Researcher: The target is a lipocalin-like domain-containing protein from Pedobacter.

Target sequence: MTSCKKEPTQSDFEGLWTVTEVELYNPPSTTAYPSAEGEYGTLNISFQSDRQATLRLQMYDKSQRLRIDESYPATYTTDQDGDPVFKADDGTLIAAIFDLEIDFYGIRGARIAAKK

Starting nanobody, numbered sequentially: EVQLVESGGGLVQPGGSLRLSCAASGVTGFVYSTGWFRQAPGKGREFVATHKRFVSKVRTNYADSVKGRFTISRDNAGNSVYLQMNSLRAEDTAVYYCLFETVSGAPSESDYQYWGQGTQVTVSS

Co-folded model of the target and the binder:
């Protein structure tokens, strides 16, 4: 008997996601968030239409000062496996969602993980 | 520059097994996805399997025609992907291509799809 699971929809993704990890790839490093010193971040997803979204990354230092506040326009679509993705106009992958976690790639040299 | 080298193809009898390997060099960004595609003579390139890694999670996906017979895996060091092919059938005969999709984190530098050269798999009695 097939389980009746609700597939996530656009409204399930909209709103505030809490950053859980930042991975840099040159030089390699990984930092859990919130950090022991109180650094934290959020990724906000807002939809302007069925296809158009804005992802806003905000990162705060240990003194709660906003150090990164950047917005990324994106097209909401699915990849070849049917997974939700957000792409720039040139096709560049900005973010991918799996199991209500998100990997964000909009910052040069970093992968930023978040959850809702 | 990312370069992919496939190996492990060959001639095998129906019901046999092969293990394909694909080794990447020159990776400088995140490997978002790895996978295998195949192309039989006179046909388009067809999806076989994908392996995606998110933080602590792994998502694999398979074409219906290979589910239960093929297994995709990736080594812990991260730059090799494998396709274990069991219970091979004549219709599995094709050139198999590995695919790496990387994310640089730099939109102006665009994300890249890298394809291997292909390795021939022939299933024949």
């Amino acid at each position: 008997m097939t389980s009746c699971k609700k597939e996530p929809t656009q409204s399930d993704f909209e709103g505030l996601w809490t950053v859980t990890e930042v991975e840099l790839y040159n030089p390699p490093s990984t930092t859990a968030y919130p950090s022991a010193e109180g650094e934290y971040g959020t990724l906000n997803i807002s939809f302007q239409s069925d296809r158009q979204a804005t992802l806003r990354l905000q990162m705060y230092d240990k003194s709660q000062r906003l150090r990164i506040d950047e917005s990324y326009p994106a097209t909401y679509t699915t990849d070849q496996d049917g997974d939700p993705v957000f792409k720039a106009d040139d096709g560049t992958l900005i973010a991918a969602i799996f199991d209500l976690e998100i990997d964000f790639y909009g910052i040069r040299g970093a992968r930023i993980a978040a959850k809702k | 520059e990312v370069q992919l080298v496939e190996s492990g193809g060959g001639l095998v009898q129906p019901g046999g097994s092969l293990r394909l390997s694909c080794a990447a060099s020159g990776v400088t960004g995140f490997v978002y996805s790895t996978g295998w595609f195949r192309q039989a003579p006179g046909k388009g390139r067809e999806f076989v399997a994908t392996h995606k890694r998110f933080v602590s999670k792994v998502r694999t996906n398979y074409a219906d025609s290979v589910k239960g017979r093929f297994t995709i895996s990736r080594d812990n060091a991260g730059n090799s992907v494998y396709l274990q092919m069991n219970s091979l059938r004549a219709e599995d005969t094709a050139v198999y291509y590995c695919l790496f999709e990387t994310v640089s984190g730099a939109p102006s530098e665009s994300d890249y799809q890298y394809w291997g050269q292909g390795t021939q798999v022939t299933v024949s009695s």

Modeller: All structures and effects on binding here are computed predictions, not measurements.

Researcher: What happens when the nanobody takes V55R, R59K, A106Y and P107L together?

Modeller: This mutant is predicted to weaken binding greatly. In the starting CDR2, V55 rests on target A113 and R59 forms a salt bridge with target D83, while CDR3's A106 and P107 contact target R108 and T92. The mutant has no reliable placement, so no single edit can be blamed.

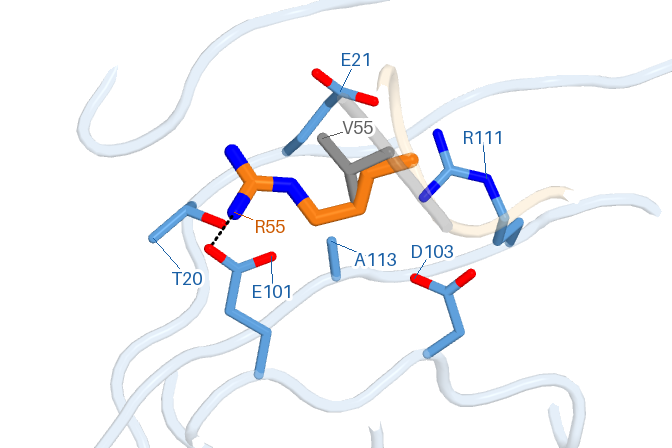
V55R near target E21, D103 and A113, with old side chains gray, new ones orange and target residues blue. In every panel, a dashed line is a polar contact in that particular model; the description keeps to bonds found in a majority of the models.

Researcher: And K57Y, in CDR2?

Modeller: Predicted binding weakens. Tyrosine still lies against target F98 and E101, but the salt bridge to target D99 becomes a hydrogen bond, and several CDR3 contacts disappear. Losing the charge may contribute.

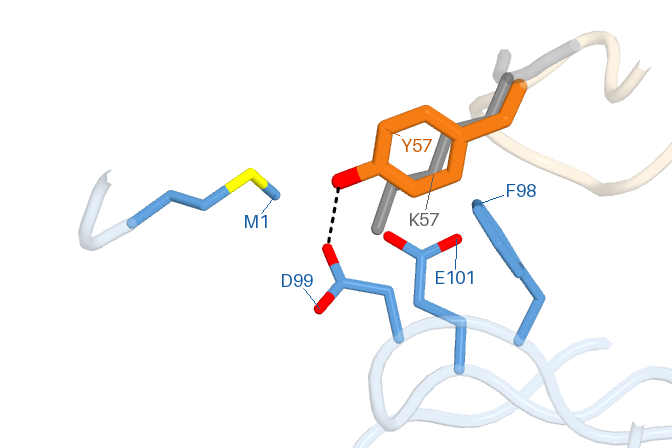
K57Y with target F98, D99 and E101.

Researcher: What about F30D, in CDR1?

Modeller: Binding is predicted to stay about the same. The ring touches target E23, Y25, A110 and R111; aspartate keeps Y25 and pairs with R111, perhaps making up for the lost packing.

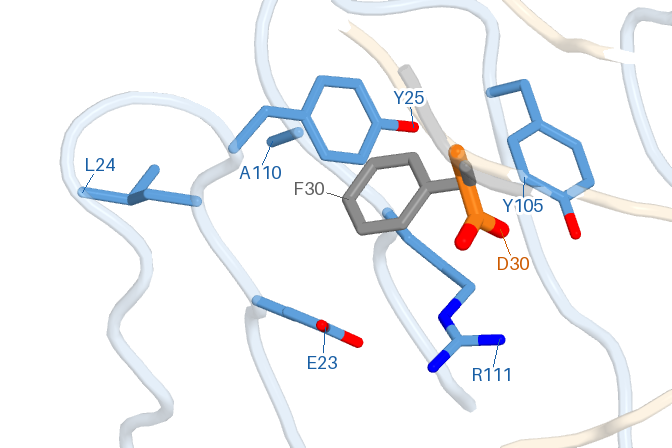
F30D with target E23, Y25 and R111.

Researcher: How do Y32F, K52G, V103S and A106R fare?

Modeller: They are predicted to weaken binding sharply, leaving the placement uncertain. The edits remove Y32's hydroxyl, which bonds to target D79, and K52's charge, which pairs with target D79, D81 and D83. V103, lying on target L93 and Y105, turns polar, and position 106 brings a positive charge near target R108. Any of these could hurt.

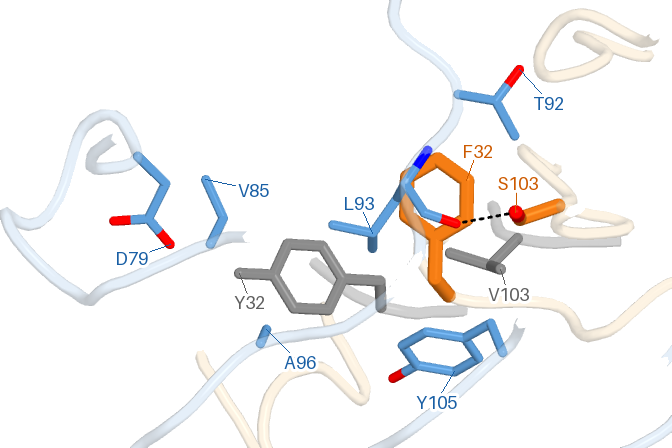
Y32F and V103S with target D79, L93 and Y105.

Researcher: What does D111W do in CDR3?

Modeller: It is predicted to weaken binding. Aspartate touches target T92 and hydrogen-bonds to the backbone of target L93. Tryptophan leans on target K87 and L93 but loses that bond, which may favor a small polar side chain.

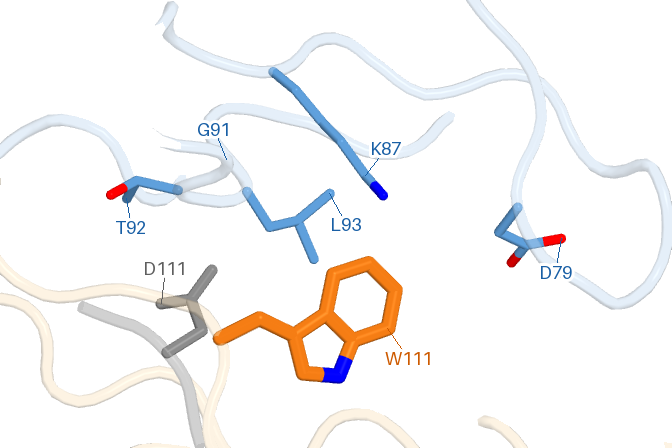
D111W with target K87, T92 and L93.

Researcher: And S108G in the same loop?

Modeller: Predicted binding hardly changes. Neither residue has a lasting target contact, and the neighboring A106 and E109 let go of target R108 at no apparent cost.

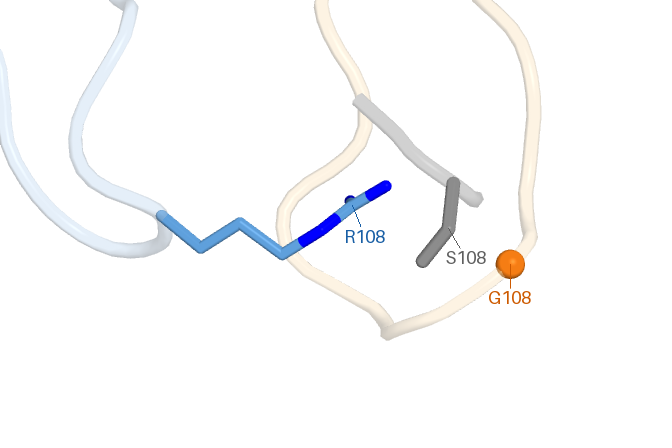
S108G near target R108.

Researcher: What about D111S?

Modeller: No real change in binding is predicted. Serine keeps the hydrogen bond to target L93's backbone, suggesting that this bond matters more than the charge.

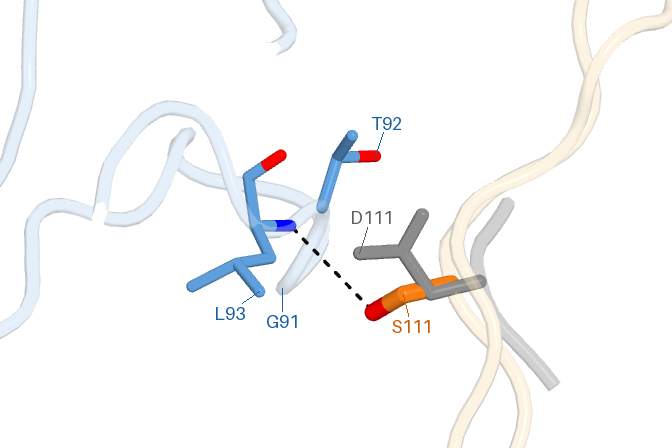
D111S with target G91, T92 and L93.

Researcher: Suppose F30S, V55I, K57G and S104A come together.

Modeller: Binding is predicted to hold level, so the starting design remains the current lead. Position 55 extends its reach to target E21 and R111, but S30 keeps only target Y25, G57 loses the lysine's contacts, and A104 merely grazes the target. Gains and losses may cancel.

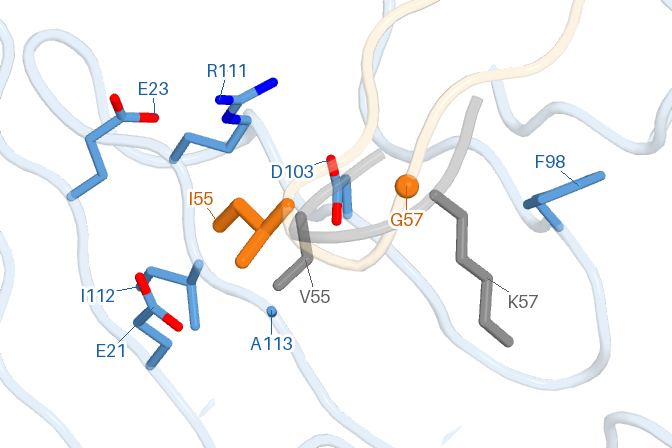
V55I and K57G with target E21, F98, R111 and A113.

Researcher: And V55I alone?

Modeller: It is predicted to strengthen binding, and becomes the current lead. Valine touches just target A113. Isoleucine, one carbon larger, also meets target E21, R111 and I112, and its backbone bonds to target D103. It probably fits this strand surface more fully.

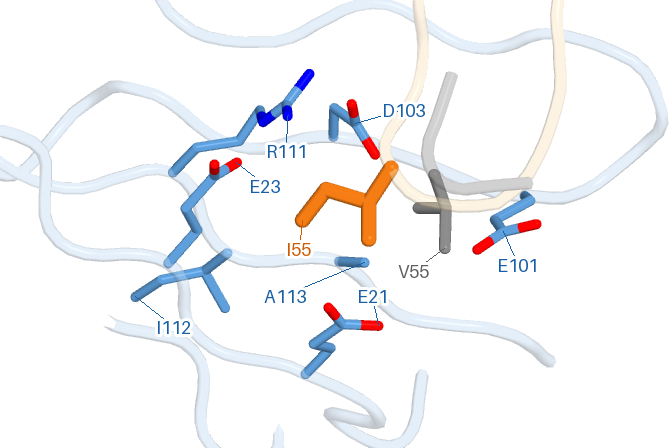
V55I with target E21, D103, R111, I112 and A113.

Researcher: On that lead, what do F54W, I55D, R59S and V103I give?

Modeller: A large predicted weakening of binding, with no dependable pose. F54 sits on target A96, I97, F98 and D103, where tryptophan may be too bulky. D55 brings negative charge toward target E21 and D103, S59 cannot form a salt bridge, and I103 adds bulk by target L93. Their effects cannot be separated.

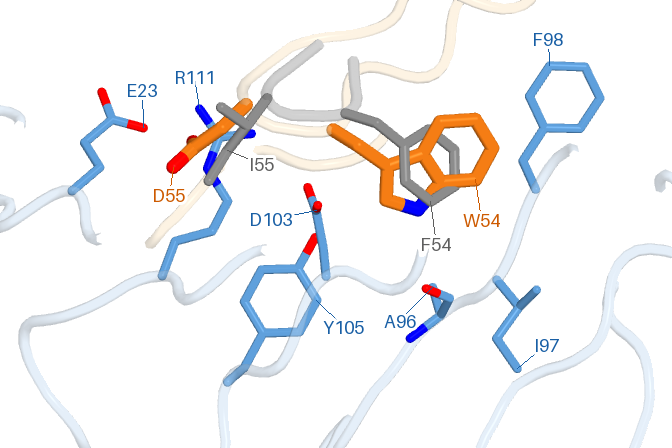
F54W and I55D laid onto the earlier pose, with target A96, F98 and D103.

Researcher: How about F30W, K52Y, K57H and G105S?

Modeller: These are also predicted to weaken binding severely, and the pose is unresolved. F30 touches target Y25 and R111, while G105 has no stable contact. Replacing both lysines strips positive charge from beside target D79, D81, D83, D99 and E101, a plausible but unproven cause.

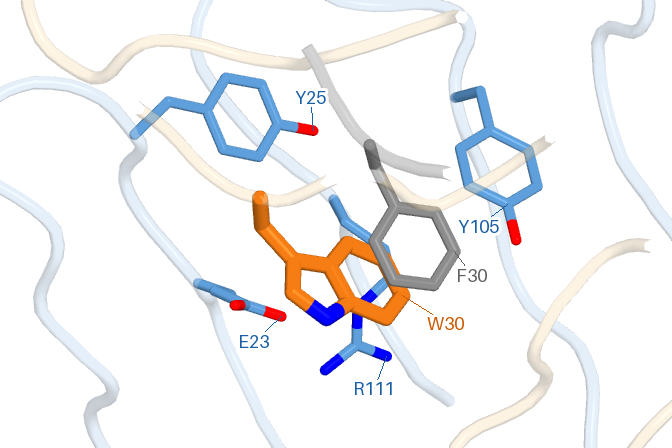
F30W with target E23, Y25 and R111.

Researcher: And K52S, I55V, S56G and S104T?

Modeller: Predicted binding weakens drastically, again without a trustworthy pose. K52's salt bridges go, I55 shrinks, and S56 loses the hydroxyl facing target E101. S104, whose backbone bonds to target R108, becomes branched. Every mutant so far lacking K52 fares badly, though each carries other edits.

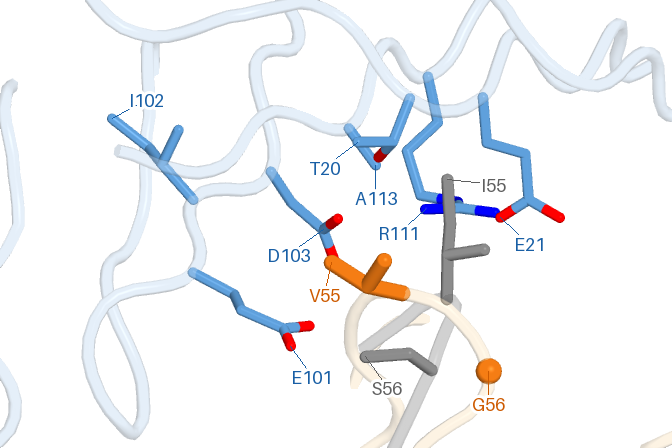
I55V and S56G with target E21, E101 and A113.

Researcher: What of F30I, S56K, R59N and V103L?

Modeller: The combination is predicted to weaken binding. I30 loses target R111, and K56 trades a hydrogen bond to target E101 for contact with target E21. N59 holds target D83 by only a hydrogen bond, and L103 loses target L93. These losses may add up.

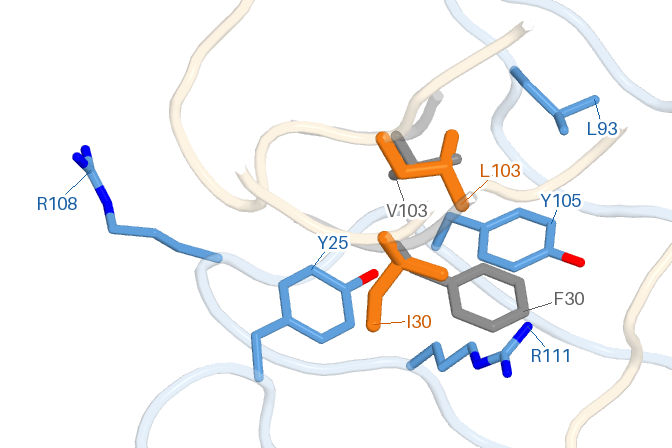
F30I and V103L with target Y25, L93, Y105 and R111.

Researcher: What happens with S33P, T102A, S104A and S108G?

Modeller: This mutant is predicted to strengthen binding and becomes the current lead, keeping V55I. P33 in CDR1 now rests on target L93. A102 and A104 both form backbone-to-backbone hydrogen bonds with L93, and A104 touches target I94 instead of bonding to target R108. G108 makes no steady contact. Small side chains may let CDR3 lie along the target strand, but the credit belongs to the set.

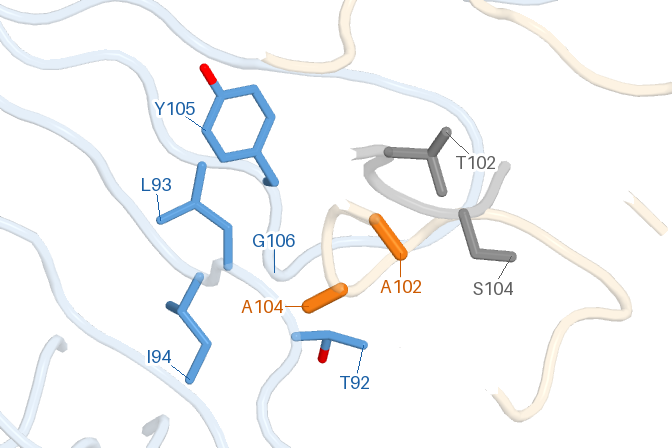
T102A and S104A with target T92, L93 and I94, the old binder laid onto the new pose.

Researcher: From there, what about F54L, R59F, E101Y and V103T?

Modeller: Binding is predicted to weaken greatly, and no convincing pose emerges. The edits remove F54's ring from target F98 and R59's charge from target D83, and put a hydroxyl at 103, beside target L93. The nanobody's E101 only brushes target K87. Which edit matters most is unclear.

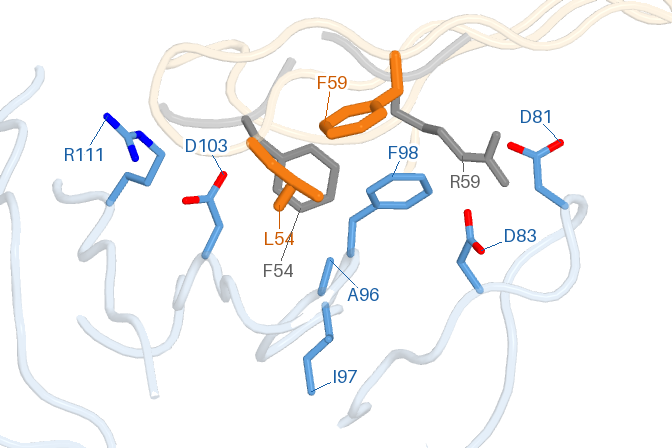
F54L and R59F with target D81, D83, A96 and F98.

Researcher: And I55V, A102L, A104G and G108S?

Modeller: They are predicted to weaken binding heavily. V55 keeps isoleucine's contacts and S108 makes none. However, both backbone bonds to target L93 vanish: L102 disengages and G104 bonds to target G109 instead. CDR3 seems to slip off the strand.

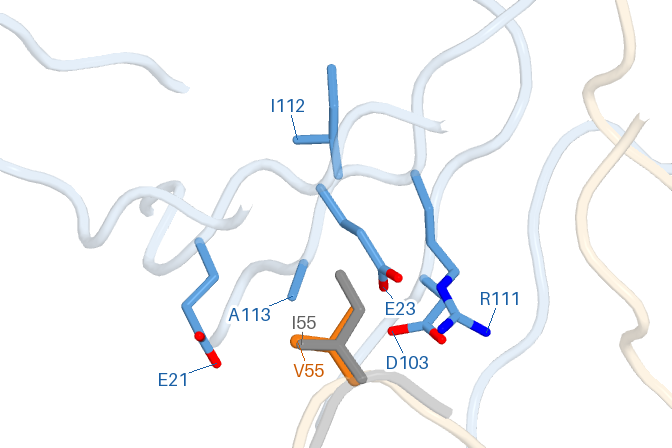
I55V with target E21, D103, R111 and A113.

Researcher: How does F30L, I55V, A102L and Y112N compare?

Modeller: Here too the predicted weakening of binding is large. L30 keeps target Y25, and N112 stays by target G91 and T92. V55 loses target A113 and D103, and L102 again loses target L93. Leucine may crowd the strand, but it only appears alongside I55V.

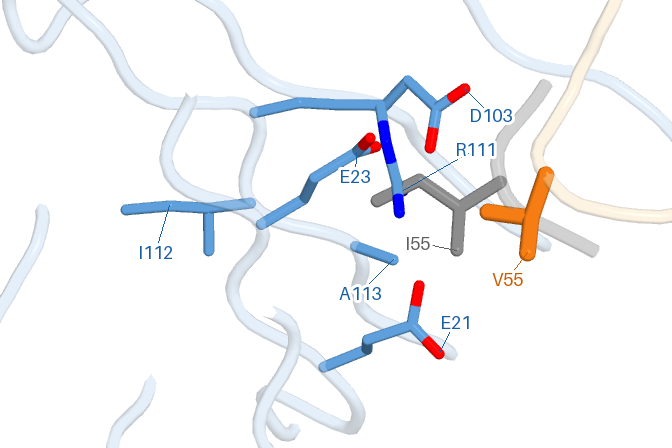
I55V with target E21, R111 and A113.

Researcher: What does V31T do in CDR1?

Modeller: It is predicted to weaken binding. Valine nestles against target Y25 and R111, whereas threonine holds neither. Since the shapes are similar, the spot probably prefers a methyl to a hydroxyl.

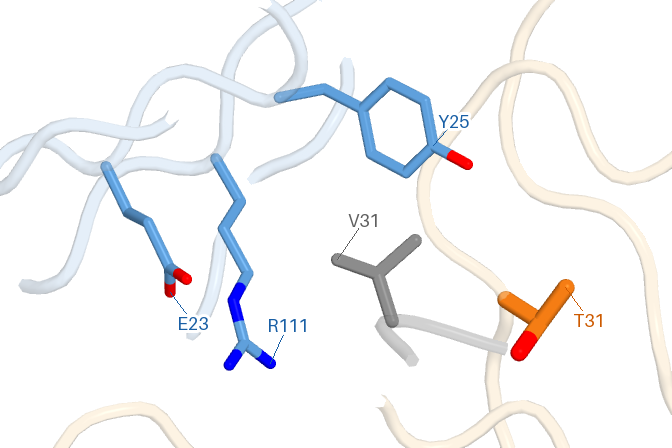
V31T with target E23, Y25 and R111.

Researcher: Which design comes out best overall?

Modeller: The one carrying S33P, V55I, T102A, S104A and S108G. It is predicted to bind far more strongly than the start, with moderate confidence in its interface.

Final sequence: EVQLVESGGGLVQPGGSLRLSCAASGVTGFVYPTGWFRQAPGKGREFVATHKRFISKVRTNYADSVKGRFTISRDNAGNSVYLQMNSLRAEDTAVYYCLFEAVAGAPGESDYQYWGQGTQVTVSS

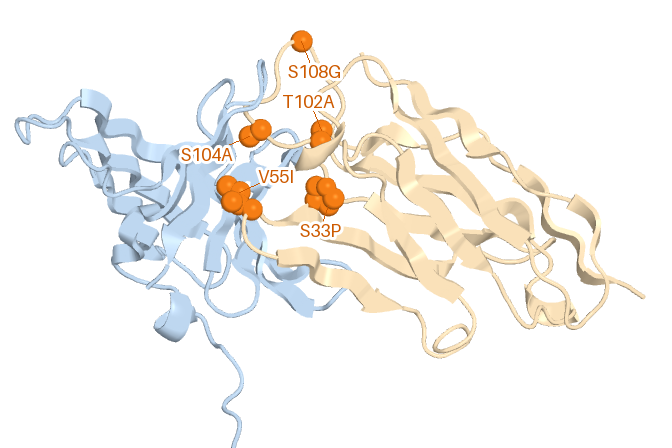
The final complex, target pale blue and nanobody pale orange, with side chains changed from the start as orange spheres.

Researcher: So what does this target want from a binder?

Modeller: The predictions favor positive charge in CDR2: K52 and R59 facing target D79, D81 and D83, and K57 facing target D99 and E101. They also favor nonpolar packing, with F54 on target A96 to F98, isoleucine at 55 by target A113, and valine at 31 against target Y25. Around target L93, they favor P33, V103 and small residues at 102 and 104, whose backbones pair with the strand. Only positions 31, 55 and 57 among these have single-edit support, while 30 and 108 appear tolerant.

They disfavor stripping CDR2's positive charges, a hydroxyl at 31, tryptophan at 111 and, less certainly, bulk at 102.